Interviewer: The target is the plasmid stabilization system protein from Alphaproteobacteria, or possibly one domain of it. Its sequence is: MTEERFEVELTQGAEDDLETIHVYLAEHRSAEAAESLLDAFLEKIHTLERYPDRGSIPKELETLGIREFRQVLLDPYRLIYRVIGSKVFILVIADGRRDMQALLERRLLAR
The binder is a 66-residue minibinder, and the first parent is: SELERMHEDKLRQIRKVAREYFAVMKKVRETKDGKKRKELEEEADTVGKELFILIVQLGMIEIAMQ

Predicted structure:
Amino acid sequence: MTEERFEVELTQGAEDDLETIHVYLAEHRSAEAAESLLDAFLEKIHTLERYPDRGSIPKELETLGIREFRQVLLDPYRLIYRVIGSKVFILVIADGRRDMQALLERRLLAR
Amino acid sequence: SELERMHEDKLRQIRKVAREYFAVMKKVRETKDGKKRKELEEEADTVGKELFILIVQLGMIEIAMQ
């Protein structure tokens, strides 16, 4: 079948998420852990460029009848994204254990 | 522009609900009665889901602004 290529973009919020997580890992774990996160993120980008429909629908959104978003794991984080036309927009990168405080701090205190 | 106003309005909405979320979480931490604590935890979970939706909506406004 015809293979489609999607352009993956991050919202400003998702860029802030990734940067904050990277800084956290570098400061509290190791430079290697921070770099491993970036490597894993790039692998997810490559997968989304070809197979964006393989992500699951986030359960907390599905139970509310919201099915427009998908997620893939970036263990222990998840990437929340939406496909619009030939583009994939990553909106949120968050801890899969529902760390709402950290997510709110990134969104509200980041400017 | 209209998109910038929508973005500011969404942030204002998120701040309002976030204050509710943190207030409920404070009550959870202060409550020892198991039944009361569980009821508060369910309330916190409900507000937390609302916040998650609002954050996703903020991201959608950011997509439109690009």
The structures and binding changes we discuss are a computational model's predictions, not observations. The first swap is Met60→Leu. What does Met60 do?

Designer: It sits in the binder's helix 2 and packs against the target's Phe69, Arg82 and Leu91. With leucine there, predicted affinity falls, so the parent stays as it is. The model no longer places the new side chain with confidence. Both residues are hydrophobic, so the likely issue is shape: leucine is shorter and branched, and may fill the space less well.

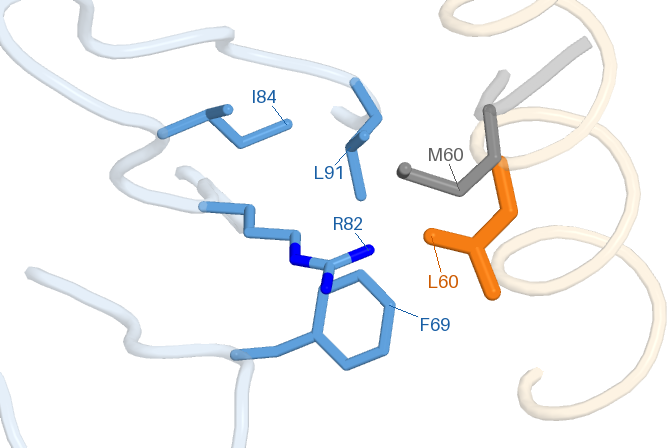
Met60→Leu on the binder, with the old side chain in gray, the new one in orange and the target's Phe69, Arg82, Ile84 and Leu91 in blue. Here and below, any dashes link polar atoms that lie close in one sampled model; some don't hold up in repeat predictions, and the text doesn't count them.

Interviewer: Next is Leu11→Met, in helix 1. What is the leucine touching?

Designer: Very little: it grazes the target's Arg107 and Leu108 at the edge of the interface. The predicted effect is strongly positive, and this mutant becomes the parent. Met11 makes the same light contacts. Elsewhere, the binder's Tyr21 gains packing on Gln101 and Ile55 on Val92, while Arg15 loses Leu108 and Ile63 loses Leu91. Lys49 also ends up near Arg97, a like charge. That mixed picture doesn't really explain so large a gain.

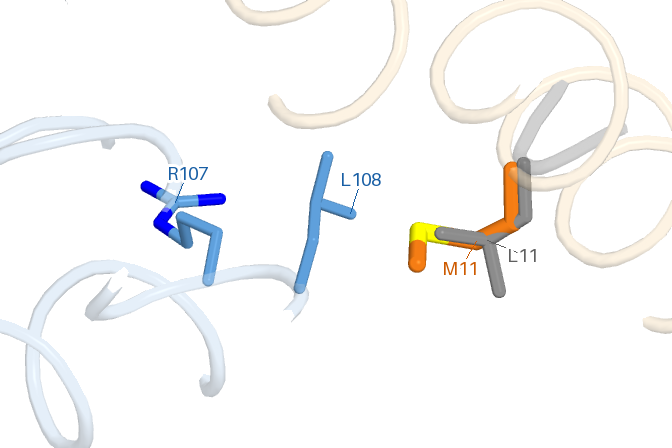
Leu11→Met on the binder, beside the target's Arg107 and Leu108.

Interviewer: Now a double swap in helix 2, Phe52→Asn + Val56→Ser. What do those two residues contribute?

Designer: Phe52 is a major contact, packing on the target's Glu60, Leu61, Arg78, Ile80 and Met100. Val56 packs on Phe69 and Leu91. The double mutant is expected to hurt binding badly, and the parent is kept. Neither new side chain is placed with confidence. Both swaps put a polar group where a hydrophobic one was packed, which probably costs contact, but the pair can't tell us how much each contributes.

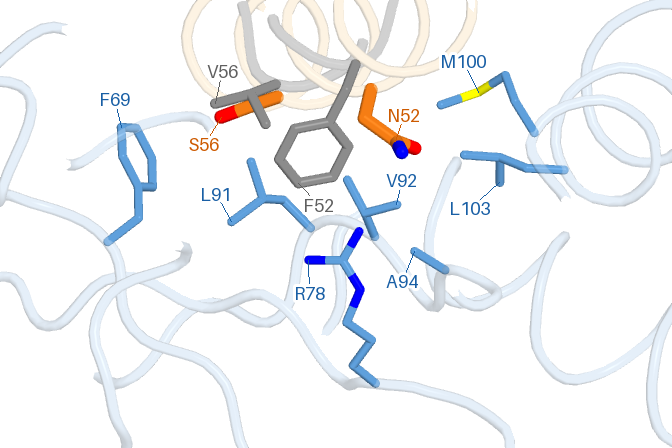
Phe52→Asn and Val56→Ser on the binder, laid onto the parent's pose, with the target's Phe69, Arg78, Leu91, Val92, Ala94, Met100 and Leu103.

Interviewer: Then Met11→Ala + Gln66→Asn. We know Met11; what about Gln66?

Designer: Gln66 is the binder's last residue, in a loop, and its side chain hydrogen-bonds to the backbone of the target's Leu10. Met11 still only brushes Arg107 and Leu108. Together the swaps are predicted to reduce affinity sharply, so the parent is unchanged. Neither replacement has a confident position. Both side chains are shorter than the originals, so lost reach is a fair guess, though the blame can't be divided.

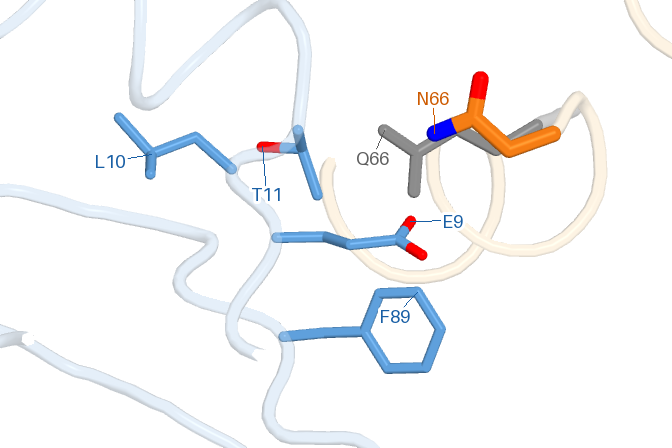
Gln66→Asn on the binder, near the target's Glu9, Leu10, Thr11 and Phe89.

Interviewer: Glu62→His + Ile63→Val comes next, near the end of helix 2. What is at stake there?

Designer: Glu62 hydrogen-bonds to the target's Thr11 and to the backbone of Gly13, and also packs on Thr11. Its neighbour Ile63 packs on Thr11 and Phe89. Predicted affinity falls steeply, and the parent remains. The model is unsure of both new side chains. Histidine lacks glutamate's full negative charge and valine is smaller than isoleucine; either change could matter, and this mutant doesn't separate them.

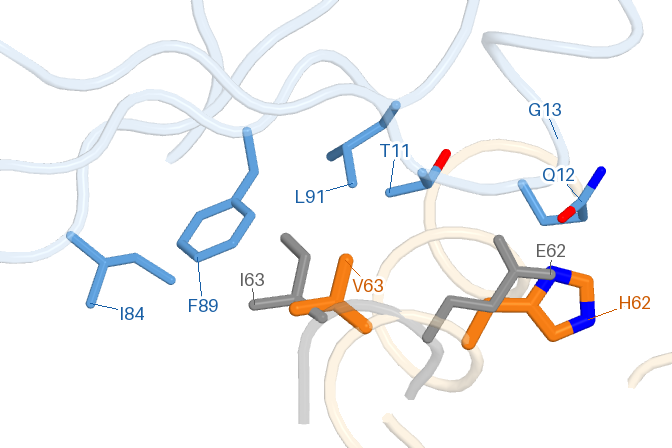
Glu62→His and Ile63→Val on the binder, with the target's Thr11, Gln12, Gly13, Ile84, Phe89 and Leu91.

Interviewer: What about Arg29→Leu, at the far end of helix 1?

Designer: Arg29 only skims the target's Gln101. Even so, the swap is expected to hurt affinity greatly, and the parent carries on. Leu29 makes no lasting contact with the target. The close approach of the binder's Lys49 to Arg97 also disappears, but losing a like-charge pair shouldn't be harmful in itself. The contacts leave this result largely unexplained.

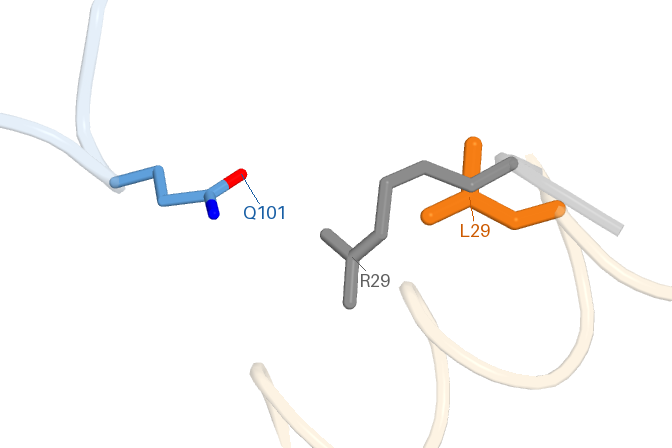
Arg29→Leu on the binder, beside the target's Gln101.

Interviewer: Arg15→Phe is also in helix 1. Does the arginine have a clear job?

Designer: Not a strong one in this parent: it lightly touches the target's Leu108. Replacing it with phenylalanine has a large negative predicted effect, so the parent holds. Phe15 isn't confidently placed. A big aromatic might seem suited to a leucine, but here the model finds no dependable packing for it, perhaps because of its bulk.

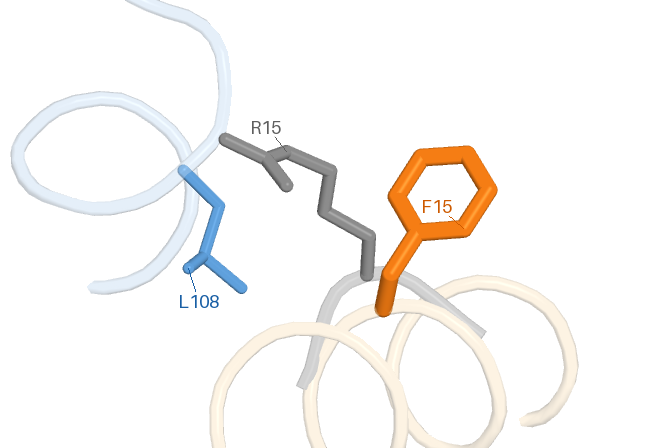
Arg15→Phe on the binder, beside the target's Leu108.

Interviewer: Let's turn to Phe22→Ile. Where does Phe22 sit?

Designer: In the middle of helix 1, packed on the target's Gln101, Leu104 and Leu109. With isoleucine, affinity is predicted to drop a long way, and the parent is retained. The new side chain has no reliable pose. It is still hydrophobic, so the likely loss is the broad aromatic surface.

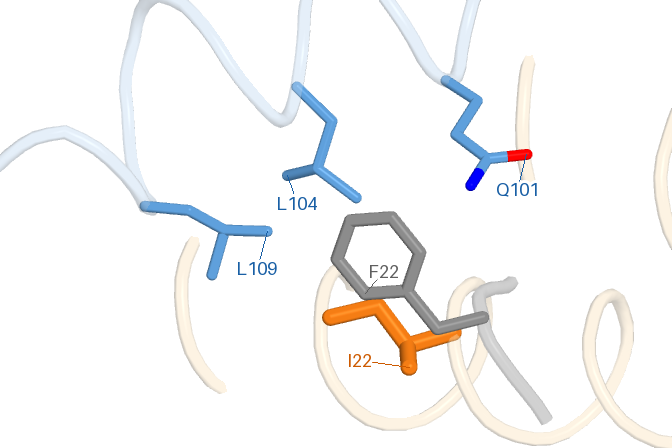
Phe22→Ile on the binder, with the target's Gln101, Leu104 and Leu109.

Interviewer: Gly59→Leu adds a side chain where there was none. What is nearby?

Designer: Gly59 is in helix 2 and lies lightly against the target's Thr11 and Leu91. The leucine mutant is expected to bind far less well, and the parent stays. Leu59 can't be placed with confidence. The simplest inference is crowding: glycine may be tolerated there because it takes up so little room.

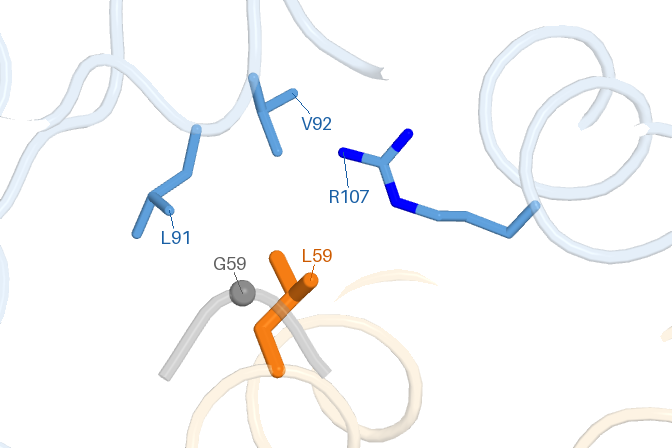
Gly59→Leu on the binder, near the target's Leu91, Val92 and Arg107.

Interviewer: Back to position 22, with Phe22→Arg. The contacts are the same as before?

Designer: Yes, Phe22 packs on Gln101, Leu104 and Leu109 of the target. Arginine is predicted to reduce affinity severely, so we keep the parent. Its side chain has no trusted position. Putting a positive charge against two leucines is a probable reason.

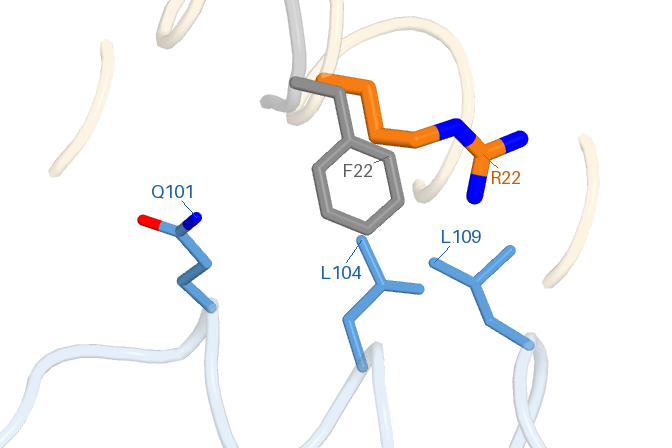
Phe22→Arg on the binder, with the target's Gln101, Leu104 and Leu109.

Interviewer: And Met11→Val, at the position that changed early on?

Designer: Met11 has only its faint contacts with the target's Arg107 and Leu108. The predicted effect of valine is negative, and large; the parent keeps its methionine. Val11 isn't confidently positioned. It is shorter than methionine, so it may not reach as far, though contacts this slight are thin evidence.

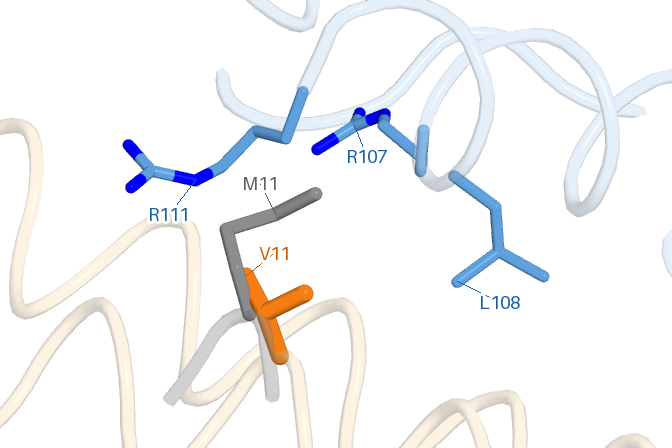
Met11→Val on the binder, near the target's Arg107, Leu108 and Arg111.

Interviewer: Phe22→Met gives position 22 a long, flexible hydrophobic residue. How does that compare with Phe22's packing on Gln101, Leu104 and Leu109?

Designer: Poorly: predicted affinity falls far below the parent's, which is carried forward. Met22 keeps its packing on Leu109 but not on Gln101 or Leu104. Away from the swap, the binder's Ile55 loses Val92, and Lys49 moves off the like-charged Arg97. As with isoleucine, a hydrophobic side chain without the aromatic ring seems not to be enough.

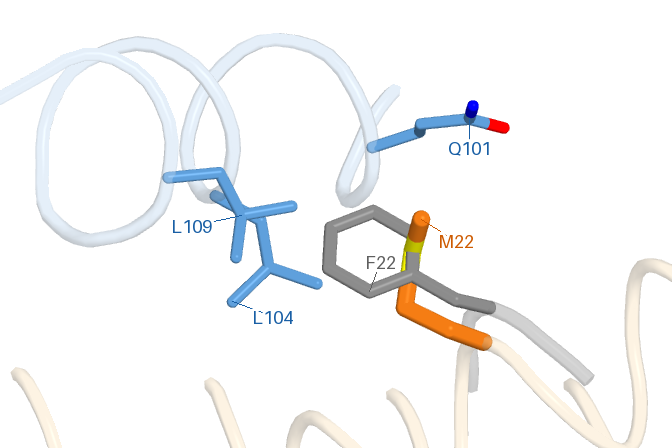
Phe22→Met on the binder, with the target's Gln101, Leu104 and Leu109.

Interviewer: Glu62→Val takes position 62 alone. What does it remove?

Designer: The charged group that hydrogen-bonds to the target's Thr11 and to the backbone of Gly13. The swap is expected to weaken binding greatly, leaving the parent in place. Val62 has no confident pose, and it can't form those side-chain hydrogen bonds, which is the likely reason.

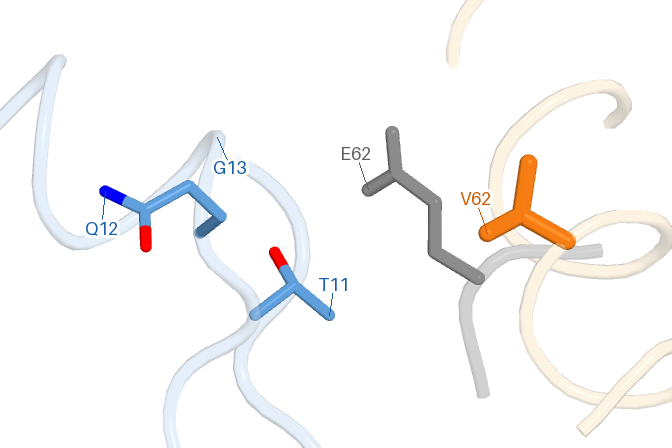
Glu62→Val on the binder, with the target's Thr11, Gln12 and Gly13.

Interviewer: Ile14→Pro puts a proline inside helix 1. What does Ile14 touch?

Designer: It packs on the target's Leu108. Proline is predicted to cut affinity drastically, and the parent is untouched. Pro14 isn't placed reliably. Proline disrupts helices, so the damage may extend beyond this one contact.

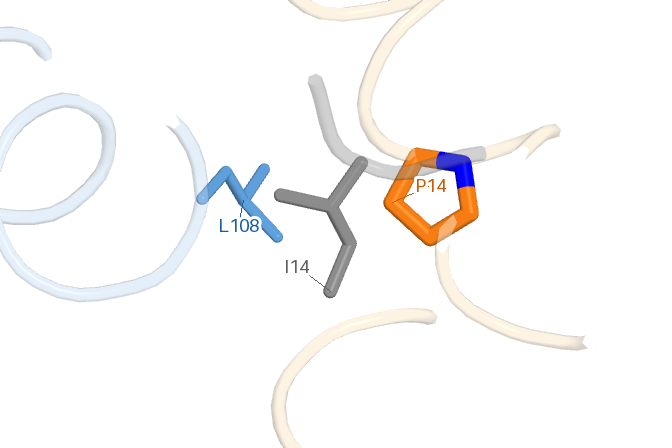
Ile14→Pro on the binder, beside the target's Leu108.

Interviewer: Next, Phe52→Tyr + Ile63→Met. Those look milder than some earlier swaps. What do the old residues hold?

Designer: Phe52 packs on the target's Glu60, Leu61, Arg78, Ile80 and Met100, and Ile63 on Thr11 and Phe89. Mild or not, the pair is expected to reduce affinity heavily, and the parent stands. Neither new side chain is confidently placed. Tyrosine brings a polar hydroxyl into a mostly hydrophobic site, which may be unwelcome, but methionine at 63 could be just as responsible.

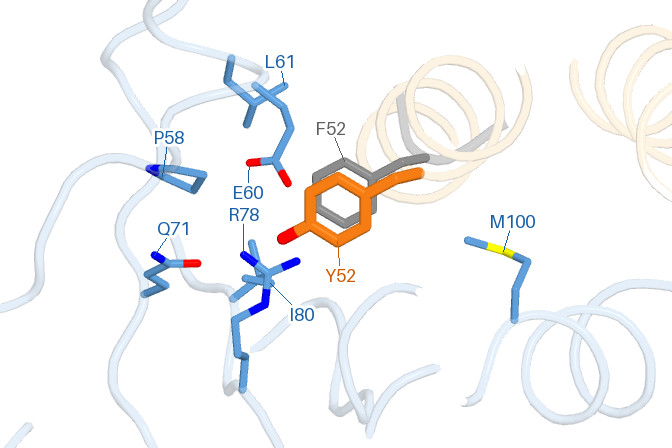
Phe52→Tyr on the binder, with the target's Pro58, Glu60, Leu61, Gln71, Arg78, Ile80 and Met100.

Interviewer: Glu62→Tyr gives position 62 a large aromatic that still has a polar group. Could that replace glutamate's bonds to Thr11 and the Gly13 backbone?

Designer: Not according to the model: the predicted effect is strongly negative, and the parent keeps Glu62. Tyr62 has no dependable pose. It is bulkier than glutamate and carries no negative charge, and either difference could explain the loss.

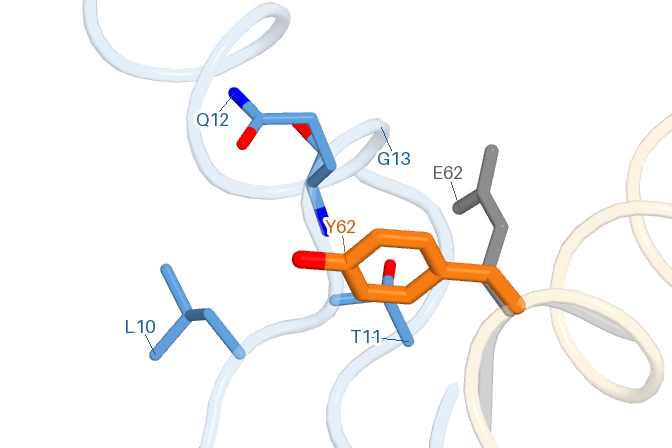
Glu62→Tyr on the binder, laid onto the parent's pose, with the target's Leu10, Thr11, Gln12 and Gly13.

Interviewer: Leu51→Ile is a subtle one. What does Leu51 do?

Designer: From helix 2, it packs on the target's Met100 and Leu104. Predicted affinity rises, and this mutant becomes the new parent. Ile51 packs on the same two residues, so the contact list doesn't show where the gain comes from. A slightly better fit from the different branching is possible.

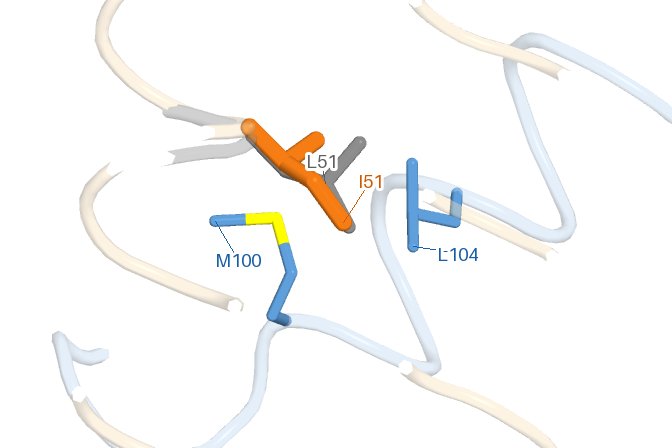
Leu51→Ile on the binder, with the target's Met100 and Leu104.

Interviewer: Now Phe22→Tyr + Ile55→Phe, one swap in each helix. What do they start from?

Designer: In this parent, Phe22 packs on the target's Gln101 and Leu104, and Ile55 on Val92 and Leu103. The double mutant is expected to enhance affinity, and it takes over as the parent. Tyr22 keeps Leu104 only. Phe55 gives up Val92 but packs on Leu103, Leu104 and Arg107, probably because its side chain is larger. Nearby, Asp45 now packs on Arg98, Lys49 on Glu60, and Phe52 trades Met100 for Pro58. The gain belongs to the pair; neither swap is tested alone.

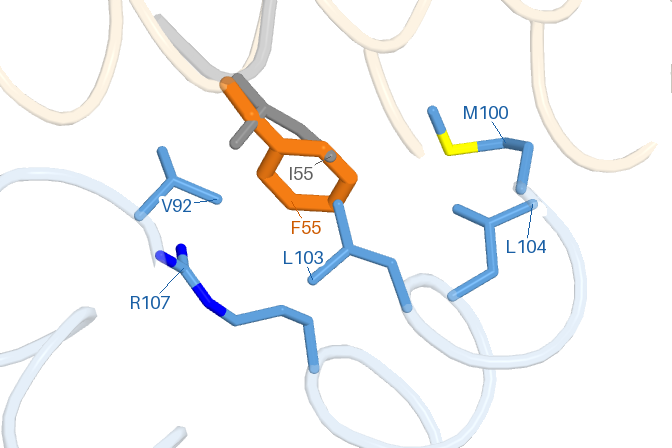
Ile55→Phe on the binder, with the target's Val92, Met100, Leu103, Leu104 and Arg107.

Interviewer: Which design stands at the end?

Designer: That last mutant, which carries Met11, Tyr22, Ile51 and Phe55, and is predicted to bind far better than the starting design. Its sequence is: SELERMHEDKMRQIRKVAREYYAVMKKVRETKDGKKRKELEEEADTVGKEIFILFVQLGMIEIAMQ

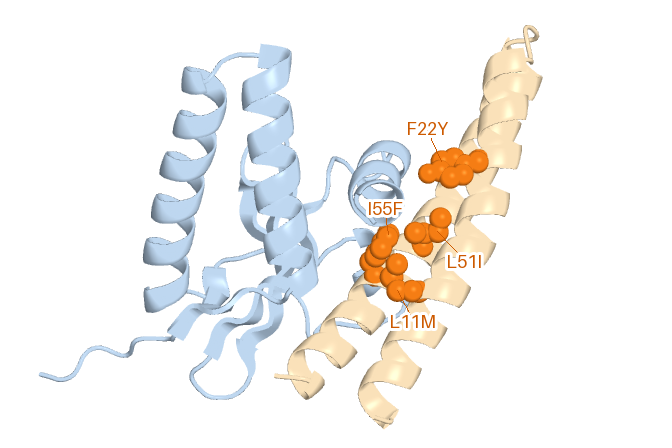
The whole complex, with the target in pale blue, the binder in pale orange and the side chains that differ from the start as orange spheres.

Interviewer: So what does this target want from a binder?

Designer: The predictions favor two helices presenting a hydrophobic face. In helix 1, Ile14, Ala18, Tyr21 and Tyr22 pack around the target's Met100, Gln101, Leu104 and Leu108. Position 22 seems to need an aromatic: isoleucine, methionine and arginine all fare far worse, while tyrosine is accepted, though only alongside Phe55. Position 11 favors methionine over leucine and valine, and probably alanine, for reasons the contacts don't reveal.

In helix 2, Ile51, Phe52, Phe55, Val56, Met60 and Ile63 supply most of the packing. Isoleucine beats leucine at 51, and methionine beats leucine at 60. Polar swaps at 52 and 56 look risky, but they, like both changes at 63, are only tested in pairs.

Polar contacts matter at the edges. Glu62 is the clearest case, since valine and tyrosine each fail there alone in the predictions. Asp45 forms a salt bridge with the target's Arg98, and Gln66 reaches the backbone of Leu10, although neither is tested by itself.

As for what to avoid, the predictions speak against proline at 14, bulk at Gly59, and hydrophobic replacements for Arg15 and Arg29, even though those arginines touch little.